# Side-chain replacements in a minibinder against a Rhizopogon ricin B lectin domain-containing protein

The binder covered a surface of strands and loops on a ricin B lectin domain-containing protein from Rhizopogon, including both ends of the target chain. Two helices of the 70-residue minibinder supplied nearly all of the contacts.

Target sequence: MSIPLPGTYRLRSVKFPNQLFDLSGGGINPGTPVVGYANNSGSQNMLWTMQVVDASNKIVRLINVASGTFAQGAGSQAGAGMVGNPAGSAALFKVVPRNNLGEYVFQTTDGQLACSLANANNFTQVTLQKVDANDSSQGWIFCPV

Starting binder: MSDFEIKDVLRVVRLVAKNPKLTKEEKIEQIQVLILTFVRQIKYGGEEMTEKMRKALLKMIKTLEKVINQ

Predicted structure:
Amino acid sequence: MSIPLPGTYRLRSVKFPNQLFDLSGGGINPGTPVVGYANNSGSQNMLWTMQVVDASNKIVRLINVASGTFAQGAGSQAGAGMVGNPAGSAALFKVVPRNNLGEYVFQTTDGQLACSLANANNFTQVTLQKVDANDSSQGWIFCPV
Amino acid sequence: MSDFEIKDVLRVVRLVAKNPKLTKEEKIEQIQVLILTFVRQIKYGGEEMTEKMRKALLKMIKTLEKVINQ
Repeated sequence: MSIPLPGTYRLRSVKFPNQLFDLSGGGINPGTPVVGYANNSGSQNMLWTMQVVDASNKIVRLINVASGTFAQGAGSQAGAGMVGNPAGSAALFKVVPRNNLGEYVFQTTDGQLACSLANANNFTQVTLQKVDANDSSQGWIFCPV
Repeated sequence: MSDFEIKDVLRVVRLVAKNPKLTKEEKIEQIQVLILTFVRQIKYGGEEMTEKMRKALLKMIKTLEKVINQ
């Protein structure tokens, strides 16, 4: 199963399909939270350019169109919040297909944690949680831009 | 679903279909995912399918058929 082509996307939560992967306020400052937020078609805050870093291993970076910063965990432990930061090794994610066509997980490169959204409330921070292939809160859909 | 979102998916389907770096099987897989993503967006958004959405879906299906028959 191949991953989506490099490009710019809105990333839709599988579990909460009205919520998109959003950089809060399009903030440029390091540590600006990545949150779930309802679709706002005029906003660059929820547009992410997926750059393929290692095609063989499906390793990517997600660059926010509004800020030019990269989605990454603020820490390496389960529960760590996702933020926008300048580029670094923590901005590398493995794109792993879910057991439902067109659904994907963004895993840390060690395969231990995945980007997860806990609920459907706007401004709920996306977090890294232990990989669970049965948990649709870890699922994301690439909506092309 | 906005008219711009419809145009975006149609553009990406065409780009995939004409991409010389993709094998036939890779093109088929990518277009299937794009069609499914489009259908899910309609369903999850609670929308009834509009005429523009229906026409877009038919265009994507026809593009997929052309790739399959190459």

Every structure and every gain, loss or tie described here was computed, not measured. Each mutant was made from the current lead, the best design up to that point, and compared with it.

## Contacts with target Pro144 and Glu103

Binder Val12, in the first helix, rested against target Pro144 and was changed to Met. Predicted binding worsened greatly. The mutant could not be placed reliably on the target, but one plausible reading was that the longer side chain did not fit the space valine had filled.

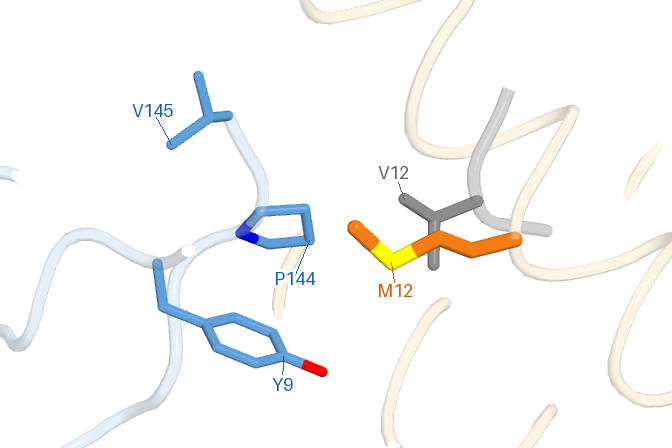
Binder Val12 to Met, with the old side chain in gray, the new one in orange, and target Tyr9, Pro144 and Val145 in blue. Throughout, dashed lines are the polar contacts of just the one model drawn; the text counts only contacts that most of the models share.

Arg40 to Leu replaced a second-helix residue that formed a salt bridge with target Glu103 and a hydrogen bond to the backbone of target Leu101. Computed affinity fell far below that of the current lead. Leucine lay against target Gly102 but could make neither polar bond, which probably explained the fall. Elsewhere, binder Val33 traded target Leu101 and Gly102 for Met1, and binder Glu5 lost its salt bridge with target Arg10.

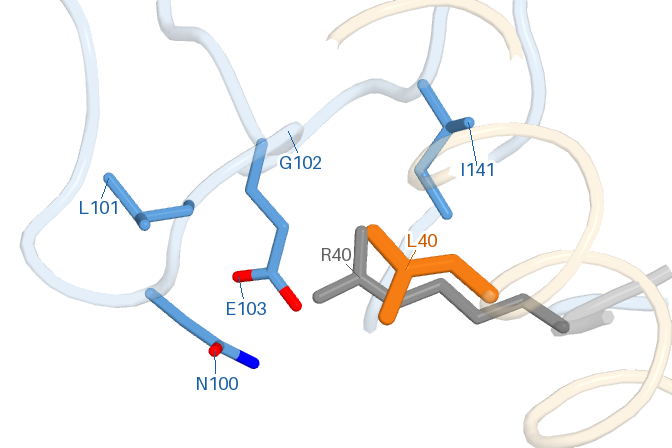
Binder Arg40 to Leu, near target Leu101, Gly102 and Glu103.

The same Arg40, bonded to target Leu101 and Glu103, was changed to Val. Versus the current lead, this mutant was predicted to bind far worse. No dependable binding geometry emerged. Like leucine, valine lacked the reach and charge that this site seemed to require.

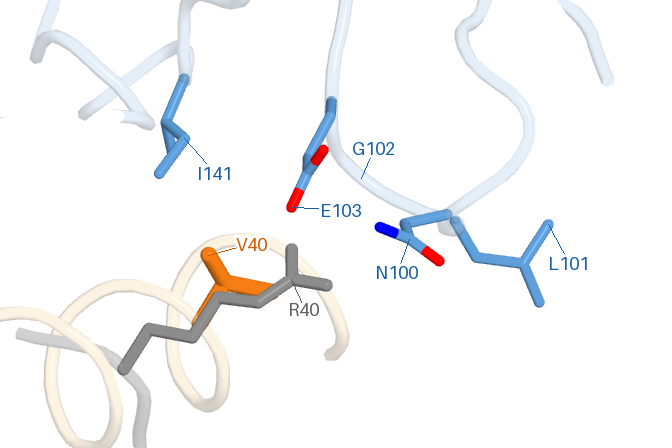
Binder Arg40 to Val, near target Leu101, Gly102 and Glu103.

## The first helix and the target's C-terminus

Val9 to Tyr altered another binder residue lying against target Pro144. Given this replacement, the model expected improved binding. Tyrosine kept the proline contact, and binder Tyr44 gained one with target Ile141. Aromatic rings often pack well against proline, which may have helped here. This mutant became the current lead.

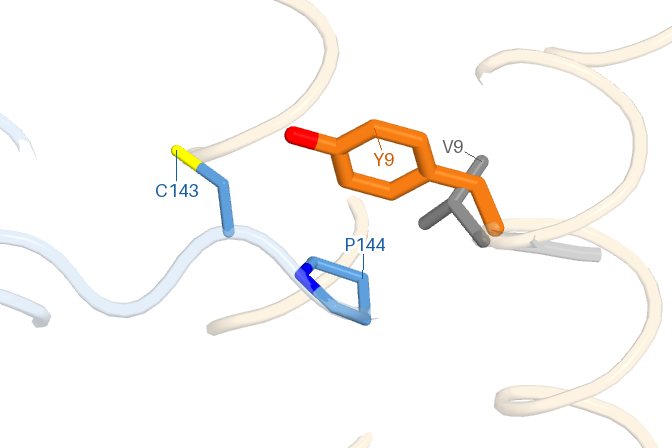
Binder Val9 to Tyr, beside target Cys143 and Pro144.

With Tyr9 in place, binder Val12, which contacted target Pro144, was changed to Asn. The modelled complex appeared far less stable than the current lead, and its arrangement was uncertain. Taken with the methionine result, this suggested a need for a side chain both compact and nonpolar.

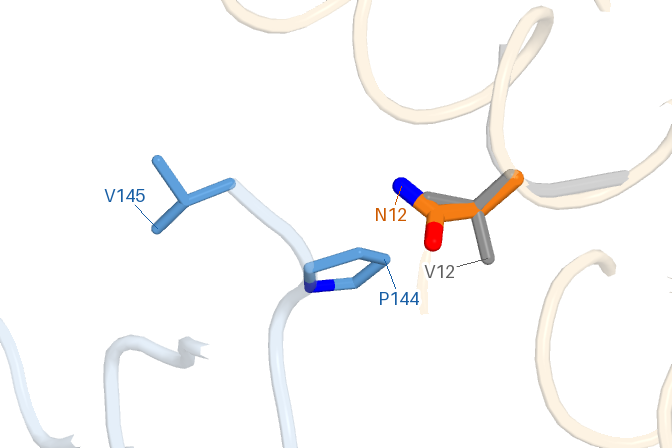
Binder Val12 to Asn, beside target Pro144 and Val145.

Tyr9 to Trp exchanged the binder's ring on target Pro144 for a larger one. The predicted consequence was much weaker binding. No trustworthy placement was obtained, so the cause remained a guess: the fused rings may have been too wide for a site that accepted valine and tyrosine.

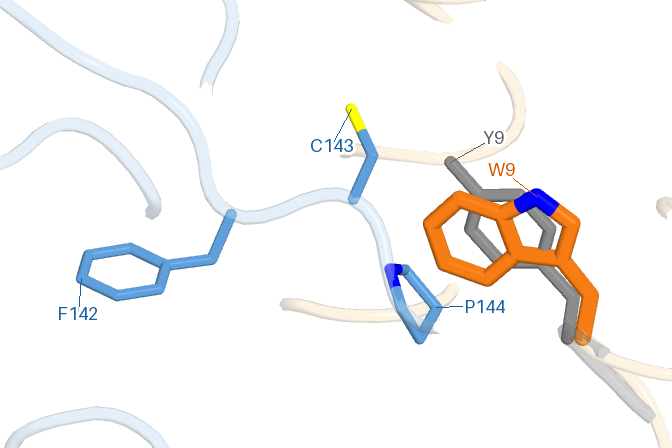
Binder Tyr9 to Trp, superimposed on the earlier design's pose, with target Phe142, Cys143 and Pro144.

Binder Arg11, hydrogen-bonded to the backbone of the target's terminal Val145, was changed to Leu. Modelled affinity dropped sharply relative to the current lead. Leucine made no lasting contact with the target, suggesting that the long hydrogen-bond donor had helped hold the chain end.

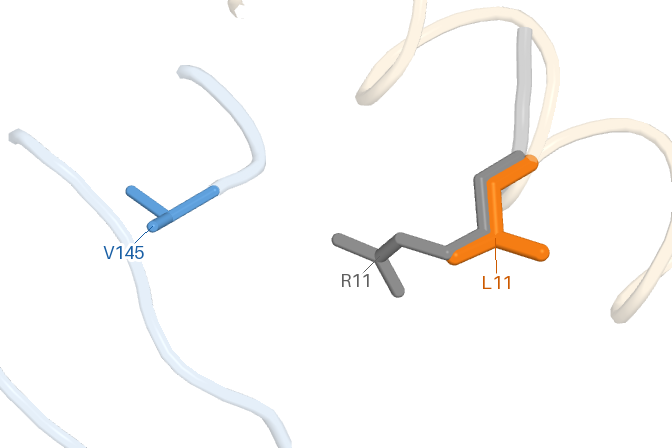
Binder Arg11 to Leu, with target Val145.

## Beside target Arg12

Gln41 to Trp changed a second-helix residue that only grazed target Arg12 and Cys143. Against the current lead, the mutant was computed to bind far worse. Tryptophan settled on target Arg12, while binder Tyr44 lost its contacts with target Arg12 and Ile141. The new ring may have displaced a more useful neighbour.

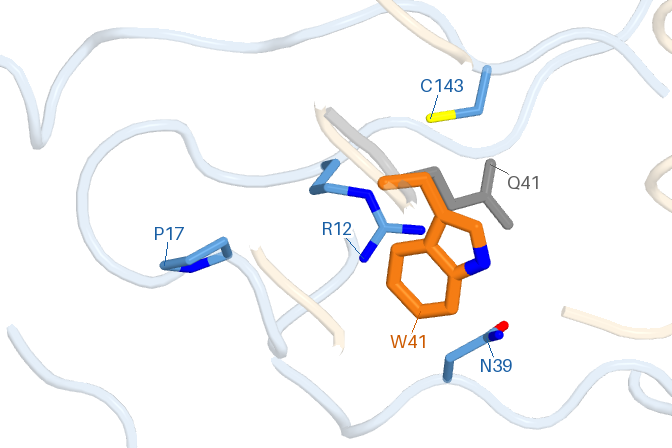
Binder Gln41 to Trp, among target Arg12, Pro17, Asn39 and Cys143.

## Around target Val145 and Arg10

Binder Asp8, which sat against target Val145, was changed to Ala. With this replacement, stronger binding was expected. Alanine touched both Pro144 and Val145 of the target, probably suiting their nonpolar side chains better than a carboxylate had. Farther away, binder Val16 took over from Leu22 on target Leu5, and binder Glu26 and Gln30 packed against target Ser2, while Gln30 let go of target Ile3 and Leu5. The mutant, carrying Ala8 and Tyr9, became the current lead.

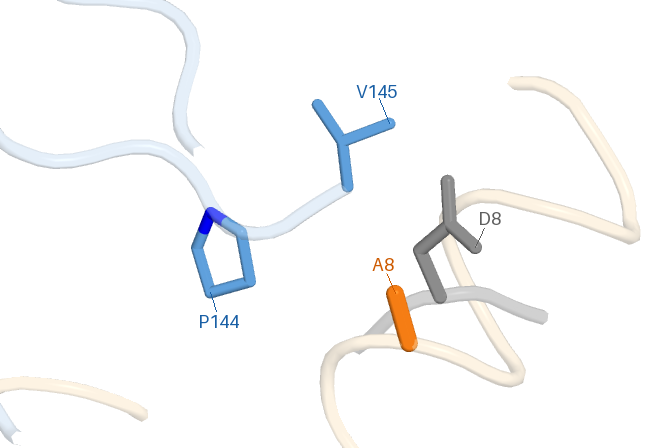
Binder Asp8 to Ala, beside target Pro144 and Val145.

Glu5 to Phe replaced the binder's salt-bridge partner for target Arg10. The predicted complex looked much less stable than the current lead. Phenylalanine lay against target Arg10 and Val145, but binder Ala8 lost target Pro144, and binder Gln30 swapped its hydrogen bond with target Tyr104 for one to the Ile3 backbone. The added packing apparently could not make up for the lost charge pair.

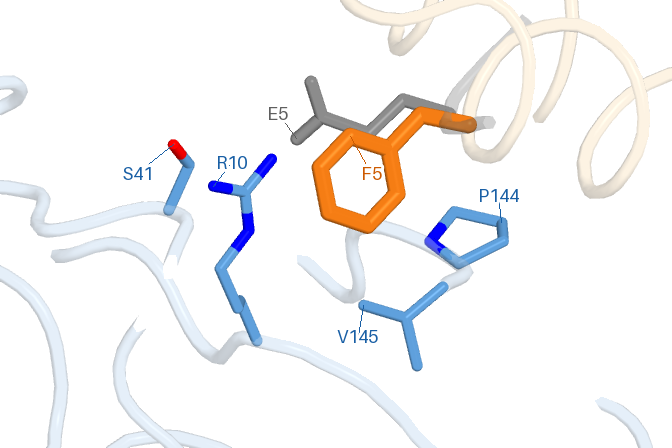
Binder Glu5 to Phe, with target Arg10, Ser41, Pro144 and Val145.

## The binder's loop and first helix

Binder Lys21, a loop residue with no persistent target contact, was changed to Ser. Predicted binding held about level. Serine also stayed clear of the target, the likely reason that little changed, and the current lead was kept.

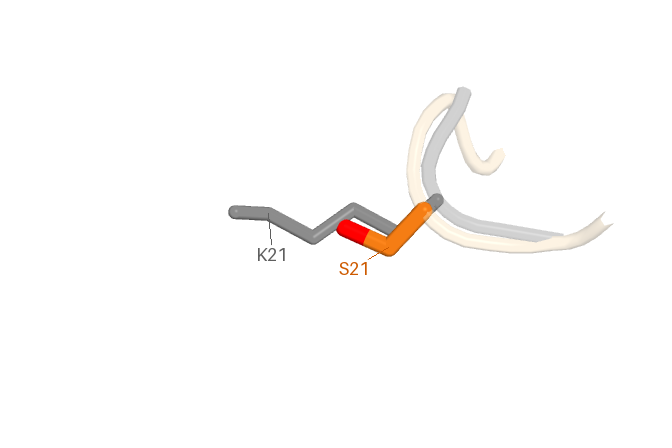
Binder Lys21 to Ser, with no target residue near enough to be drawn.

Phe4 to Thr replaced a binder ring that leaned on target Val145. Computed affinity roughly matched that of the current lead. Threonine made no regular contact, which suggested that the ring had contributed little. The replacement was not carried forward.

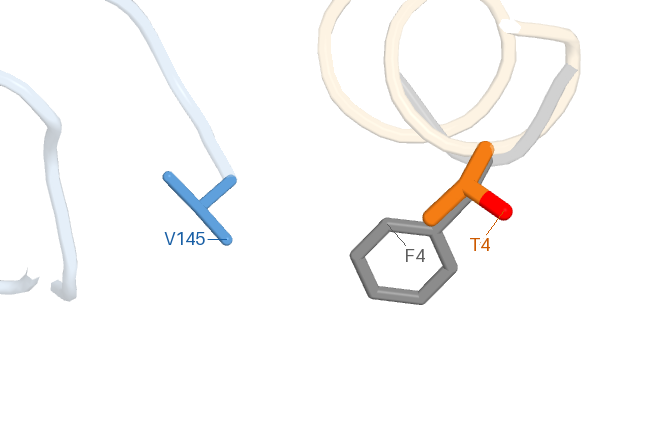
Binder Phe4 to Thr, with target Val145.

Binder Leu15, which just brushed target Leu5, was changed to Glu. The mutant was predicted to bind about as well as the current lead. Glutamate made the same faint contact, and its charge could presumably remain in water. Leu15 was retained.

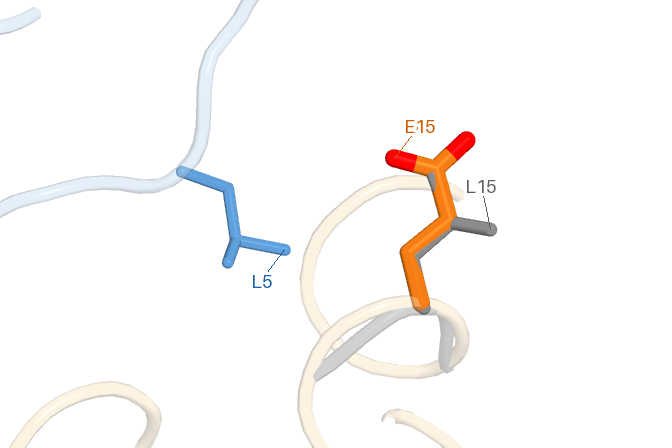
Binder Leu15 to Glu, with target Leu5.

## From target Ile141 to Val145

Thr37 to Ile changed a second-helix residue seated on target Ile141 and Cys143. Given this replacement, the model expected greatly diminished binding. Isoleucine kept only Ile141. Binder Glu26 and Gln30 also lost their packing against target Ser2, and Gln30 again traded target Tyr104 for the Ile3 backbone. The extra bulk may have shifted the helix.

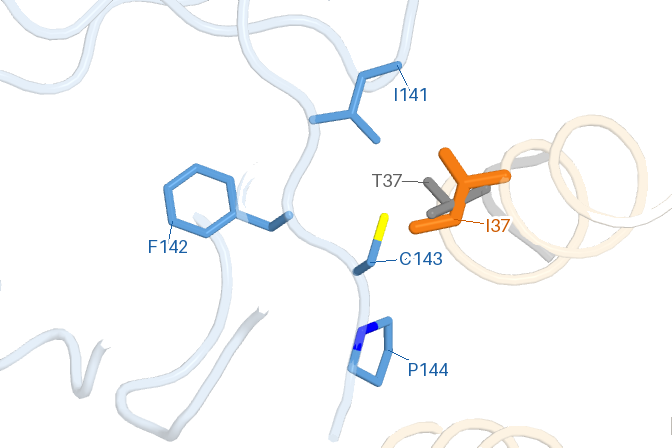
Binder Thr37 to Ile, beside target Ile141, Phe142, Cys143 and Pro144.

Binder Phe4, in contact with target Val145, was changed to His. The modelled complex appeared about as stable as the current lead, which was kept. Histidine only skimmed Val145, again suggesting that this contact mattered little.

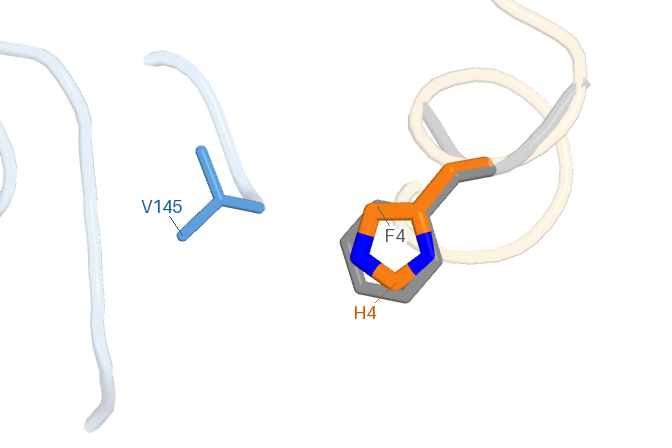
Binder Phe4 to His, with target Val145.

Ala8 to Leu enlarged the binder residue lying on target Pro144 and Val145. In the prediction, binding worsened greatly. Leucine kept both contacts, but binder Arg11 lost its hydrogen bond to the target's Val145 backbone, and several contacts near the target's N-terminus reverted to those seen with Asp8. Leucine may have pushed the helix away, implying that alanine's small size had been part of its advantage.

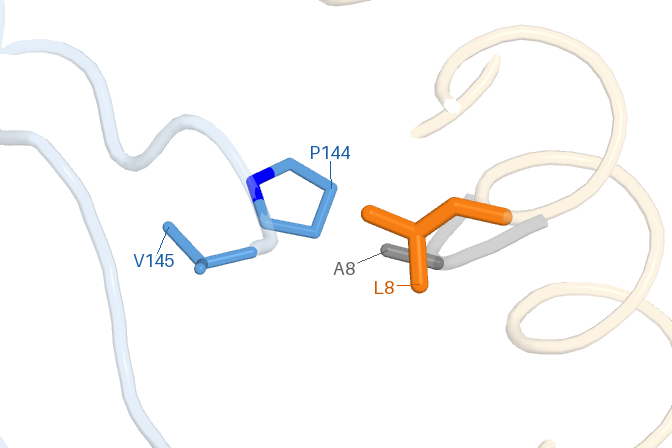
Binder Ala8 to Leu, beside target Pro144 and Val145.

## Between target Ser2 and Tyr104

Binder Gln30, which lay against target Ser2 and hydrogen-bonded to it and to target Tyr104, was changed to Thr. Predicted affinity decreased steeply relative to the current lead. The mutant's position on the target was too uncertain to read contacts from, but threonine was probably too short to bridge the two partners.

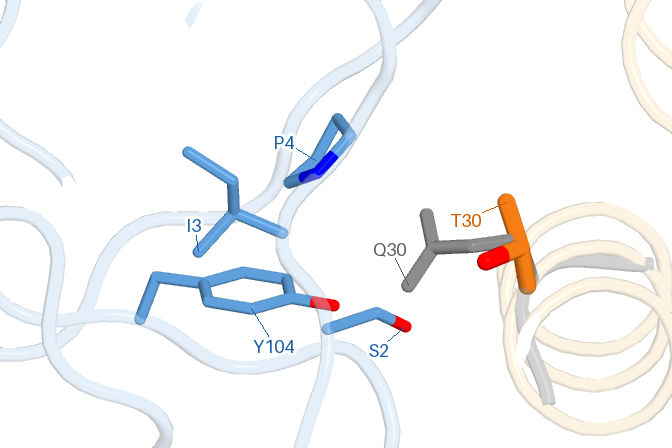
Binder Gln30 to Thr, superimposed on the earlier design's pose, with target Ser2, Ile3, Pro4 and Tyr104.

## The interface as a whole

The best design in the series carried Val9 to Tyr and Asp8 to Ala, and was predicted to bind far better than the start, with a confidently modelled interface.

Final binder: MSDFEIKAYLRVVRLVAKNPKLTKEEKIEQIQVLILTFVRQIKYGGEEMTEKMRKALLKMIKTLEKVINQ

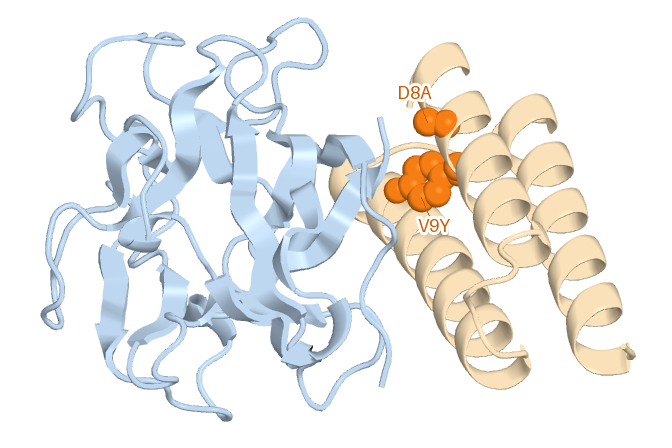
The final complex, with the target in pale blue, the binder in pale orange, and the changed side chains, Ala8 and Tyr9, as orange spheres.

The predictions favored a close fit around target Pro144 and Val145: a small alanine at binder position 8, tyrosine at 9 and a compact, nonpolar valine at 12. Around that patch they favored keeping the binder's polar links, with Glu5 paired to target Arg10, Arg11 to the Val145 backbone, Gln30 to Ser2 and Tyr104, and Arg40 to Glu103 and the Leu101 backbone. Threonine suited position 37, over target Ile141 and Cys143. Binder Glu29, Val33, Leu34, Leu36 and Tyr44 also lined the interface but were not varied.

Positions 4, 15 and 21 tolerated the replacements tried. The predictions argued against extra bulk at 8, 12, 37 and 41, tryptophan at 9, polar asparagine at 12, a shorter side chain at 30, and exchanging the charged residues at 5, 11 or 40 for hydrophobic ones.